Designing a minibinder against a Streptomyces DNA primase/polymerase domain protein

The target is the DNA primase/polymerase bifunctional N-terminal domain-containing protein from Streptomyces.

Target sequence, possibly a single domain: MPRRTRPPWLPAERVIDAVGAGRWWDAIAVDGPLGYATAARLKQITDGHTGPIICDPQGPEPRLYFLVPAGTADRWAEPDTTPLGQCCYVGVNGTLDADTVGLHWITPPRCSRPEPLVRPQQLRSALGTARGIS

Starting binder sequence: MVTVLYLDLPDRISARVTIWRPPGYDTVLLRVRFYDEETGRTHPGEVTVASADLDRAFELVAEMAREIAAR

The predicted pose of the binder on its target:
Amino acid sequence: MPRRTRPPWLPAERVIDAVGAGRWWDAIAVDGPLGYATAARLKQITDGHTGPIICDPQGPEPRLYFLVPAGTADRWAEPDTTPLGQCCYVGVNGTLDADTVGLHWITPPRCSRPEPLVRPQQLRSALGTARGIS
Amino acid sequence: MVTVLYLDLPDRISARVTIWRPPGYDTVLLRVRFYDEETGRTHPGEVTVASADLDRAFELVAEMAREIAAR
């Protein structure tokens, strides 16, 4: 038996699927340079143990999705972010080392039990610092 | 930006759907702005699916509208 256990929400390898937010996690979406700066700061704060972060480089701007505990979106009110809870479906790539040209992981899931998620308190702090850098 | 659609959905929900489908890309993104005529509120939504699964994306948009209306 492999050491790592794919979480139930993670698609099979080579599969991209729409996963409903609100069950296993919510997502906080952050676009463009602010999204990348926030992820970089979060990596600094956590020594790379950020929790899962998805990047979709396609769209009006690149969009980063920080996977946070379910329920977080309902309490989230930070400017320049989009909380995604129930009634949202986030694209998830089951290939953990996917090419950055398409949908890919900034930080892949660890595939542990339980799967650690992005901590909202740390995300808020990273976002605040990234916004001040401007 | 490839396509913008305006949809009238059941239960007094309407939607503005923006679809990004670049050639050769492995996903298609739909960003949705739902308008609930009964409450006057807007609700964001989005769906990303594999590029071959666009029909599934629209099925999910309809499901999202029903969920919004049920609240």

All structures and effects on binding here are computed rather than measured, and reflect how a predictive model judges the interface.

1. Is M1->R + Y25->I + D26->Y favourable or unfavourable for binding? In the starting binder, the current lead, loop residue Y25 hydrogen-bonds to target D56 and the L103 backbone and rests against P57, Q58 and G102. Binder D26 touches target I16 and G102, while M1 makes no lasting contact. Prediction: Unfavourable. The candidate cannot be placed reliably on the target. Isoleucine lacks tyrosine's hydroxyl, so lost hydrogen bonds may contribute.

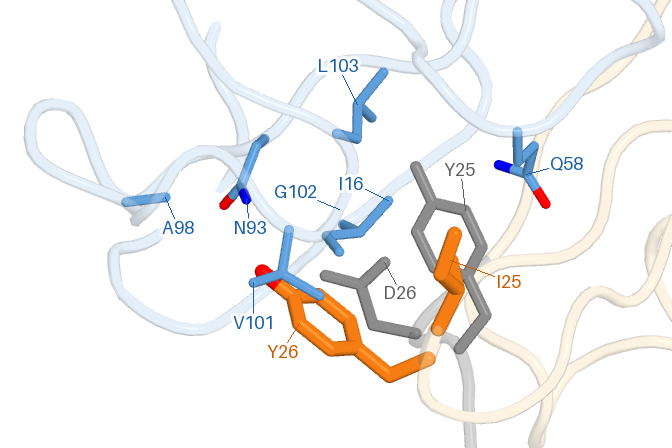
Y25->I and D26->Y near target I16, Q58, G102 and L103, with old side chains gray, new ones orange and target residues blue. In every panel, a dashed line is a polar contact in that particular model; only those that persist from model to model count as bonds in the text.

2. What is D8->E + M64->Q + I68->V likely to do to binding? On the binder's helix, M64 lies against target C87 and Y89, and I68 against target C87. Binder D8 is outside the interface. Prediction: Likely diminish it greatly. No dependable binding arrangement emerges. A polar glutamine and a shorter valine may cover this largely nonpolar patch less well.

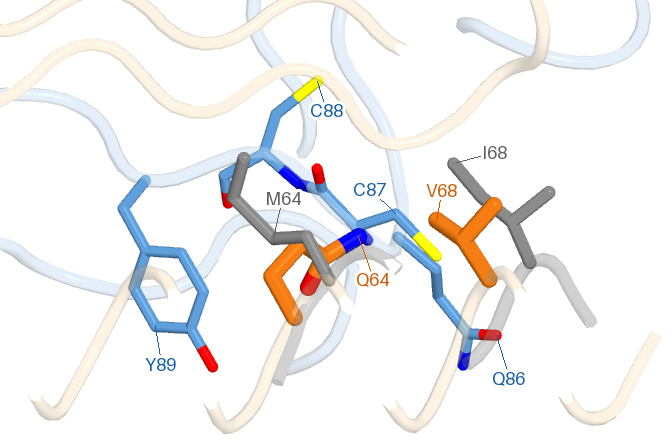
M64->Q and I68->V, overlaid on the lead's pose, near target C87 and Y89.

3. Is the Y35->F + L54->E + M64->Q candidate expected to keep, gain or lose binding? Of these binder residues, only M64 steadily touches the target, at C87 and Y89. Prediction: Likely to lose binding. Its position on the target is uncertain. The recurrence of glutamine at 64 casts suspicion on it, though the new charge at helix position 54 could also disturb the binder's fold.

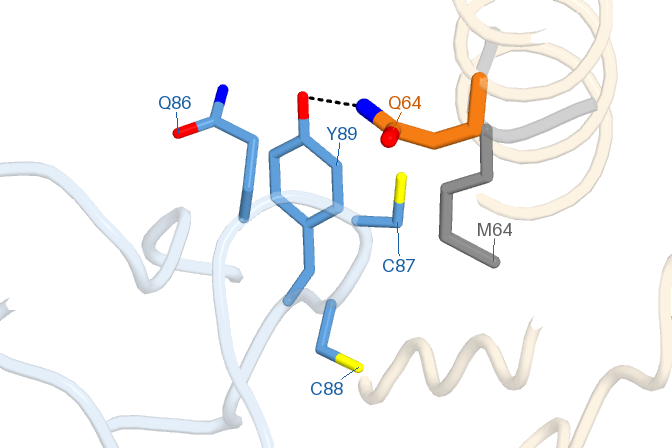
M64->Q beside target Q86, C87, C88 and Y89.

4. If M1->I + E46->R + A50->K + E63->Q were the only difference from the current lead, would binding remain the same? E46, on the binder's fourth strand, forms a salt bridge with target R63, hydrogen-bonds to Y65, touches L84 and pairs with the Y89 backbone. Binder A50 meets target I16, binder E63 grazes target Y89, and M1 has no steady partner. Prediction: No, it would fall sharply. The model finds no convincing placement. Putting a positive charge opposite target R63 is a plausible cause.

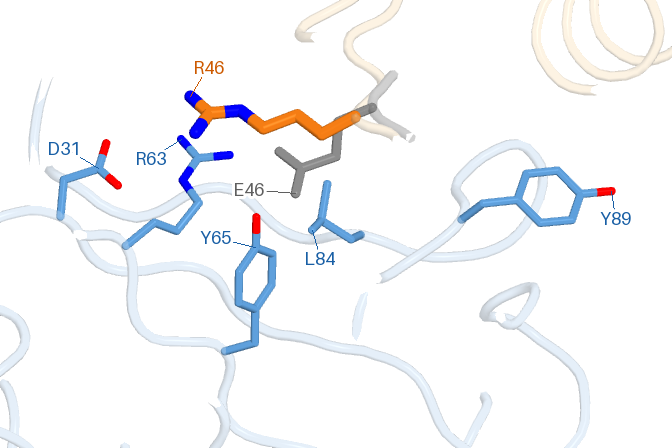
E46->R, overlaid on the lead's pose, near target R63, Y65, L84 and Y89.

5. Is L60->Y + I68->V + R71->K favourable or unfavourable for binding? Binder L60 sits against target Y89 and I68 against target C87, while R71 only brushes target Q86 and C87. Prediction: Strongly unfavourable. The new contacts are unresolved. A tyrosine at 60 may crowd target Y89, but its effect cannot be separated from those of the other replacements.

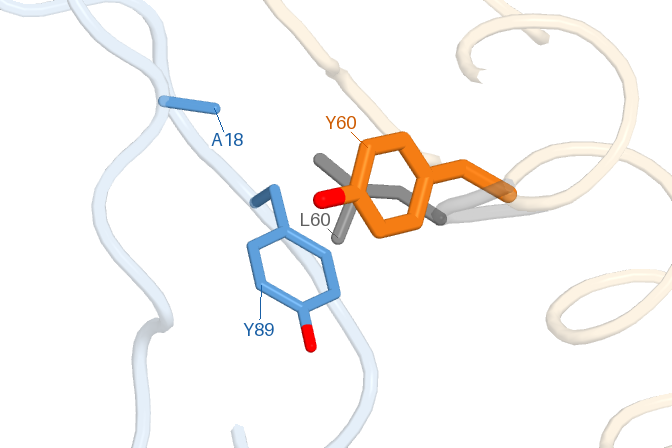
L60->Y beside target A18 and Y89.

6. What is Y25->Q + V49->A + M64->L likely to do to binding? Binder Y25 hydrogen-bonds to target D56 and L103, V49 lightly touches target A18, and M64 covers target C87 and Y89. Prediction: Likely diminish it greatly. The modelled complex is too uncertain to read. Glutamine can form hydrogen bonds, but may lack the reach and flat surface that tyrosine offers.

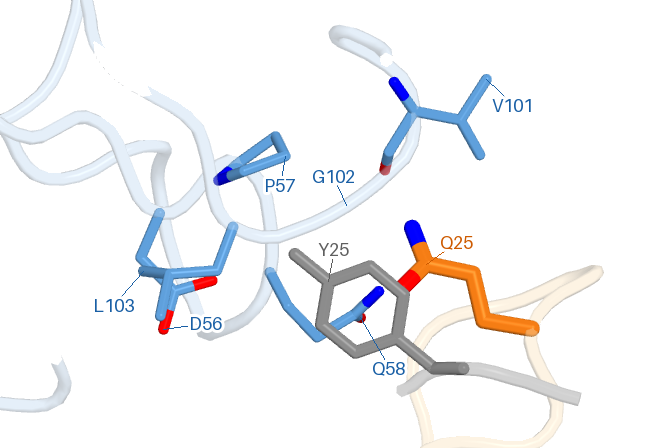
Y25->Q, overlaid on the lead's pose, near target D56, Q58, G102 and L103.

7. Should the R31->Y + T48->F + L60->M candidate keep, gain or lose binding? Binder R31 sits near the similarly charged target R63, T48 rests on target G91, and L60 on target Y89. Prediction: Likely to lose binding. No clear docking position appears. Removing a charge repulsion ought to help, so the cost may come from the rigid ring at 48 or altered packing at 60.

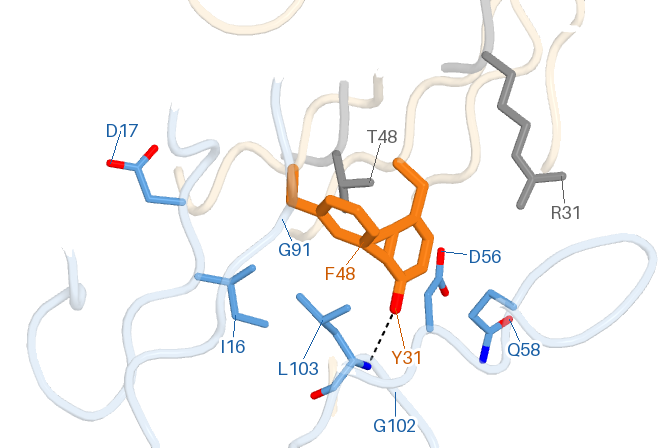
T48->F and R31->Y, with target I16, D17, G91 and L103.

8. With only E46->V + R56->F + I68->E changed, would binding remain the same? Binder E46 and R56 form salt bridges with target R63 and D17, respectively, and binder I68 touches target C87. Prediction: No, it would decrease greatly. The candidate has no trustworthy bound structure. Neither valine nor phenylalanine can form a salt bridge, and losing both charge pairs probably matters.

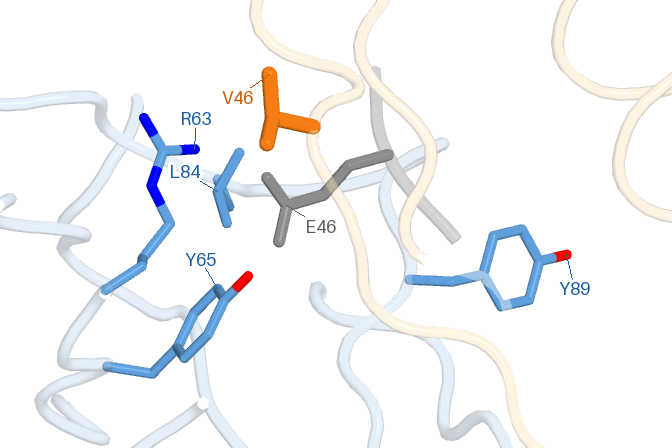
E46->V beside target R63, Y65, L84 and Y89.

9. Is W20->Y + R21->S + L29->Q + G45->R favourable or unfavourable for binding? Binder W20 lies against target G59 and P60, and G45 skims target C87 and C88. Binder R21 and L29 make no lasting contact. Prediction: Favourable, and all four replacements enter the current lead. Y20 still meets target P60, Q29 hydrogen-bonds to target Y65, and R45 lies along target C87 and C88. The added contacts may outweigh two apparent costs: binder I68 leaves target C87, and binder D53 approaches the likewise negative target D17.

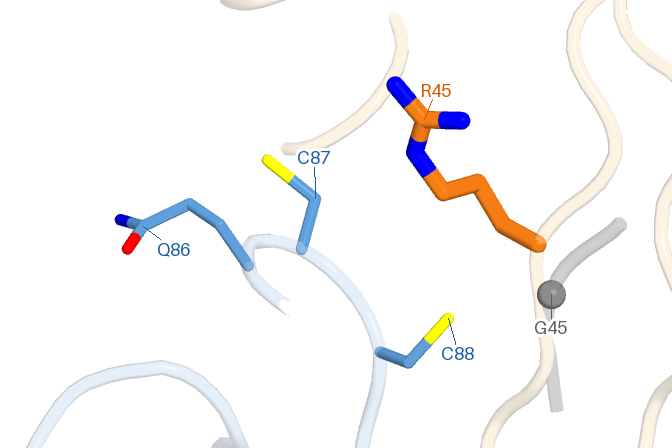
G45->R beside target Q86, C87 and C88.

10. What is D26->Q + R45->K + E46->R + E63->I likely to do to binding? Binder D26 touches target I16, R45 covers target C87 and C88, and E63 grazes target Y89. Binder E46 still engages target R63, Y65, L84 and Y89. Prediction: Likely diminish it severely. No reliable contacts can be assigned. As in candidate 4, an arginine at 46 may repel target R63.

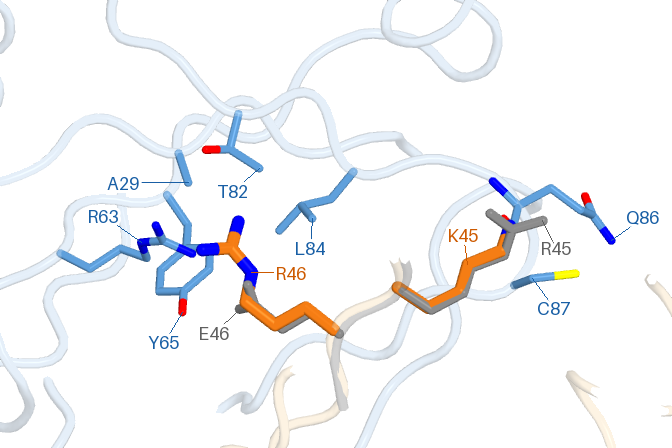
E46->R and R45->K, overlaid on the lead's pose, near target R63, Y65 and C87.

11. Is the Y25->F + Y35->L + S51->A candidate expected to keep, gain or lose binding? Binder Y25 hydrogen-bonds to target D56 and also touches Q58 and G102. Binder Y35 and S51 have no steady target partners. Prediction: Likely to lose a great deal of binding. Where it would sit is unclear. Phenylalanine lacks the hydroxyl that bonds to target D56, a possible cause, although losing the ring at 35 could also weaken the binder's fold.

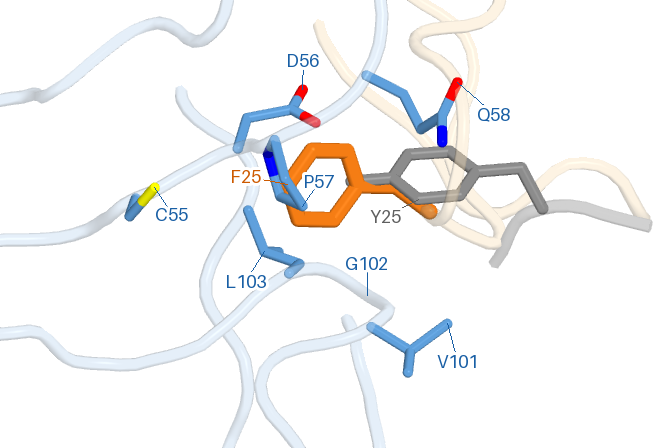
Y25->F, overlaid on the lead's pose, near target D56, Q58 and G102.

12. If E46->D + A50->L + E63->D were the only difference, would binding stay the same? Binder E46 bonds to target R63, Y65 and Y89, A50 meets target I16, and E63 brushes target Y89. Prediction: No, it would drop steeply. The model settles on no firm arrangement. Aspartate keeps the charge at 46 but may be too short to reach target R63 and Y65, and leucine may crowd target I16.

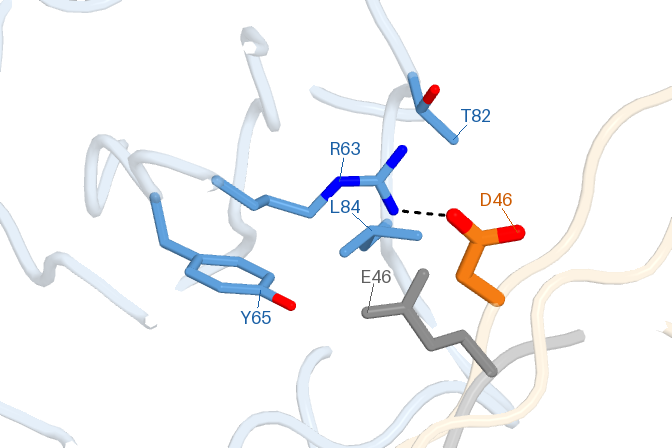
E46->D beside target R63, Y65, T82 and L84.

13. Is R12->G + E38->R + M64->A favourable or unfavourable for binding? Binder M64 now rests on target Y89, while loop residues R12 and E38 make no lasting contact. Prediction: Strongly favourable, and the current lead takes all three replacements. A64 touches target C87 and binder T48 gains target V90, while binder T27 and A50 lose contact with target I16. A small residue at 64 may let the binder settle better, but these modest changes do not explain so large a gain, and the loop replacements may contribute.

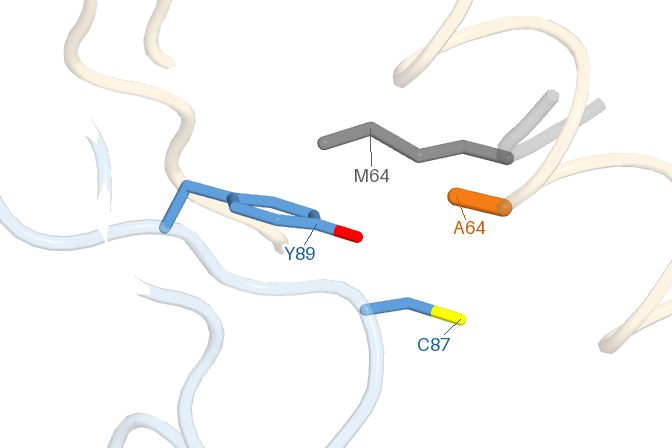
M64->A beside target C87 and Y89.

14. What is P22->G likely to do to binding? P22, in a binder loop, leans on target Q58. Prediction: Likely enhance it, so G22 joins the current lead. The glycine has no steady target contact, but its neighbours change partners. Binder D26 now touches target G102 and hydrogen-bonds to the L103 backbone. Binder T27 takes over the hydrogen bond to target D56 from Y25, which also leaves target G102. This replacement stands alone and earns the credit, probably because removing a rigid proline lets the loop rearrange.

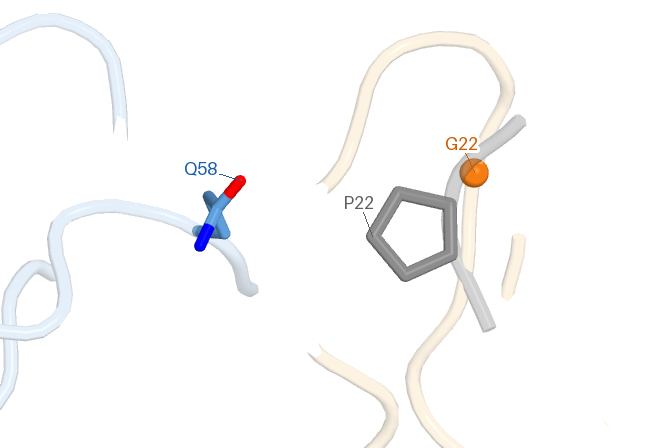
P22->G beside target Q58.

15. Should the D26->N + Q29->F + R33->E + A52->D candidate keep, gain or lose binding? Binder D26 touches target I16 and G102 and hydrogen-bonds with Q58 and L103. Binder Q29 bonds to target Y65, while R33 and A52 lack steady partners. Prediction: Likely to lose binding heavily. Its placement is unreliable. Phenylalanine cannot keep the hydrogen bond to target Y65, and asparagine may unsettle the loop.

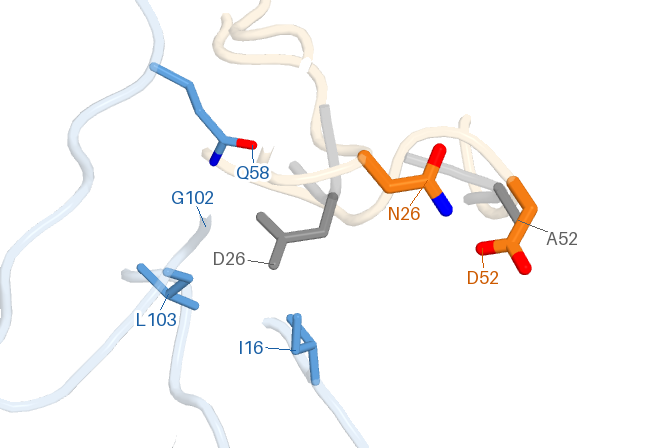
D26->N and A52->D, overlaid on the lead's pose, with target I16, Q58, G102 and L103.

16. With only E46->M + A50->L + A64->M changed, would binding remain the same? Binder E46 engages target R63, Y65, L84 and Y89, A50 is back against target I16, and A64 just reaches target C87. Prediction: No, it would decrease greatly. No credible complex emerges. Methionine cannot supply glutamate's salt bridge, and the added bulk at 50 and 64 may compound the loss.

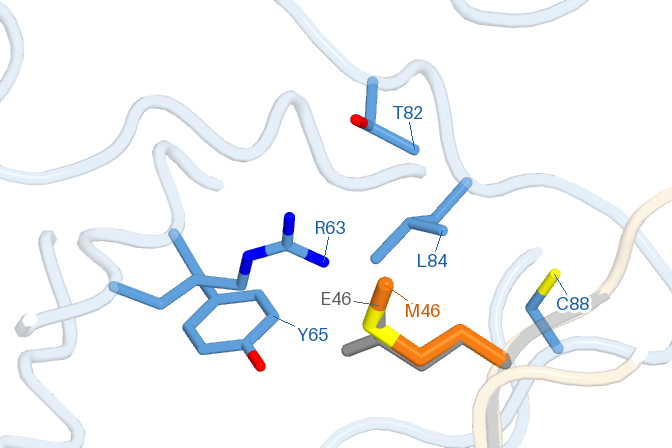
E46->M, overlaid on the lead's pose, near target R63, Y65 and L84.

17. Is Y25->K + T27->F + T48->M favourable or unfavourable for binding? Binder Y25 rests on target Q58, and T27 hydrogen-bonds to target D56 and Q58 and touches L103. Binder T48 pairs backbones with target Y89 and lies over G91. Prediction: Unfavourable. The binder shifts: K25 has no steady partner, F27 meets target I16 and D17, and M48 meets target A18 and G91. Binder P23 replaces D26 against target I16 and L103, and binder R31 leans on target R63. The new packing apparently fails to repay the lost hydrogen bonds.

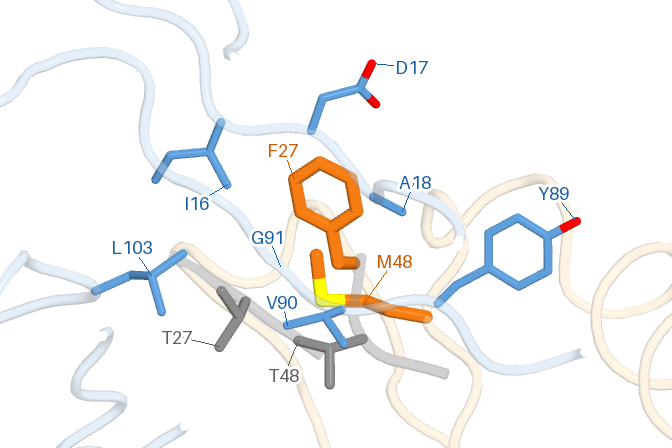
T48->M and T27->F near target I16, D17, A18 and G91.

The best design overall is candidate 14, predicted to bind far better than the start and modelled with a confident interface. It carries R12->G + W20->Y + R21->S + P22->G + L29->Q + E38->R + G45->R + M64->A.

Final binder sequence: MVTVLYLDLPDGISARVTIYSGPGYDTVQLRVRFYDERTGRTHPREVTVASADLDRAFELVAEAAREIAAR

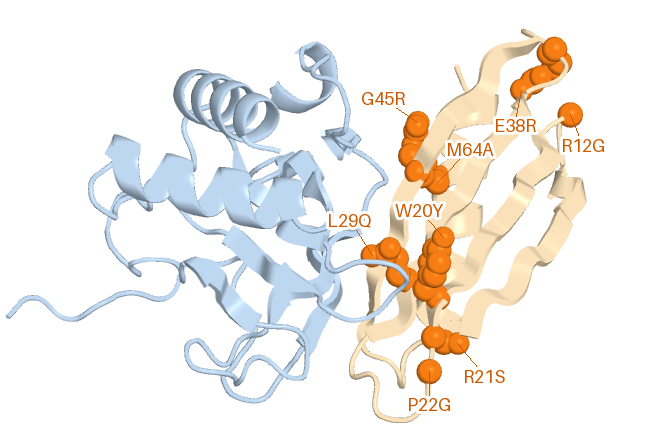
The final complex, with the target pale blue, the binder pale orange and side chains that differ from the start as orange spheres.

The predictions favour a binder whose fourth strand pairs with the target backbone at Y89, through positions 46 and 48. Glutamate at 46 reaches target R63 and Y65, and every candidate that reverses, removes or shortens this charged side chain fares far worse, though always alongside other replacements. Nearby, the favoured design has a long arginine at 45 over target C87 and C88, and compact residues at 47 to 50 against target Y89, G91, A18 and I16. Its helix offers arginine at 56 to target D17, leucine at 60 to target Y89, and a small alanine at 64.

Elsewhere, the predictions favour flexibility and hydrogen bonding: glycine at 22, tyrosine, aspartate and threonine at 25 to 27 against target D56, Q58, G102 and L103, and glutamine at 29 for target Y65. They argue against giving up the salt bridges, enlarging positions 48 and 50, placing glutamine at 64, or trading the polar side chains at 27 and 29 for aromatic rings. Only glycine at 22 is tested alone, so the other preferences are inferences from grouped replacements and modelled contacts.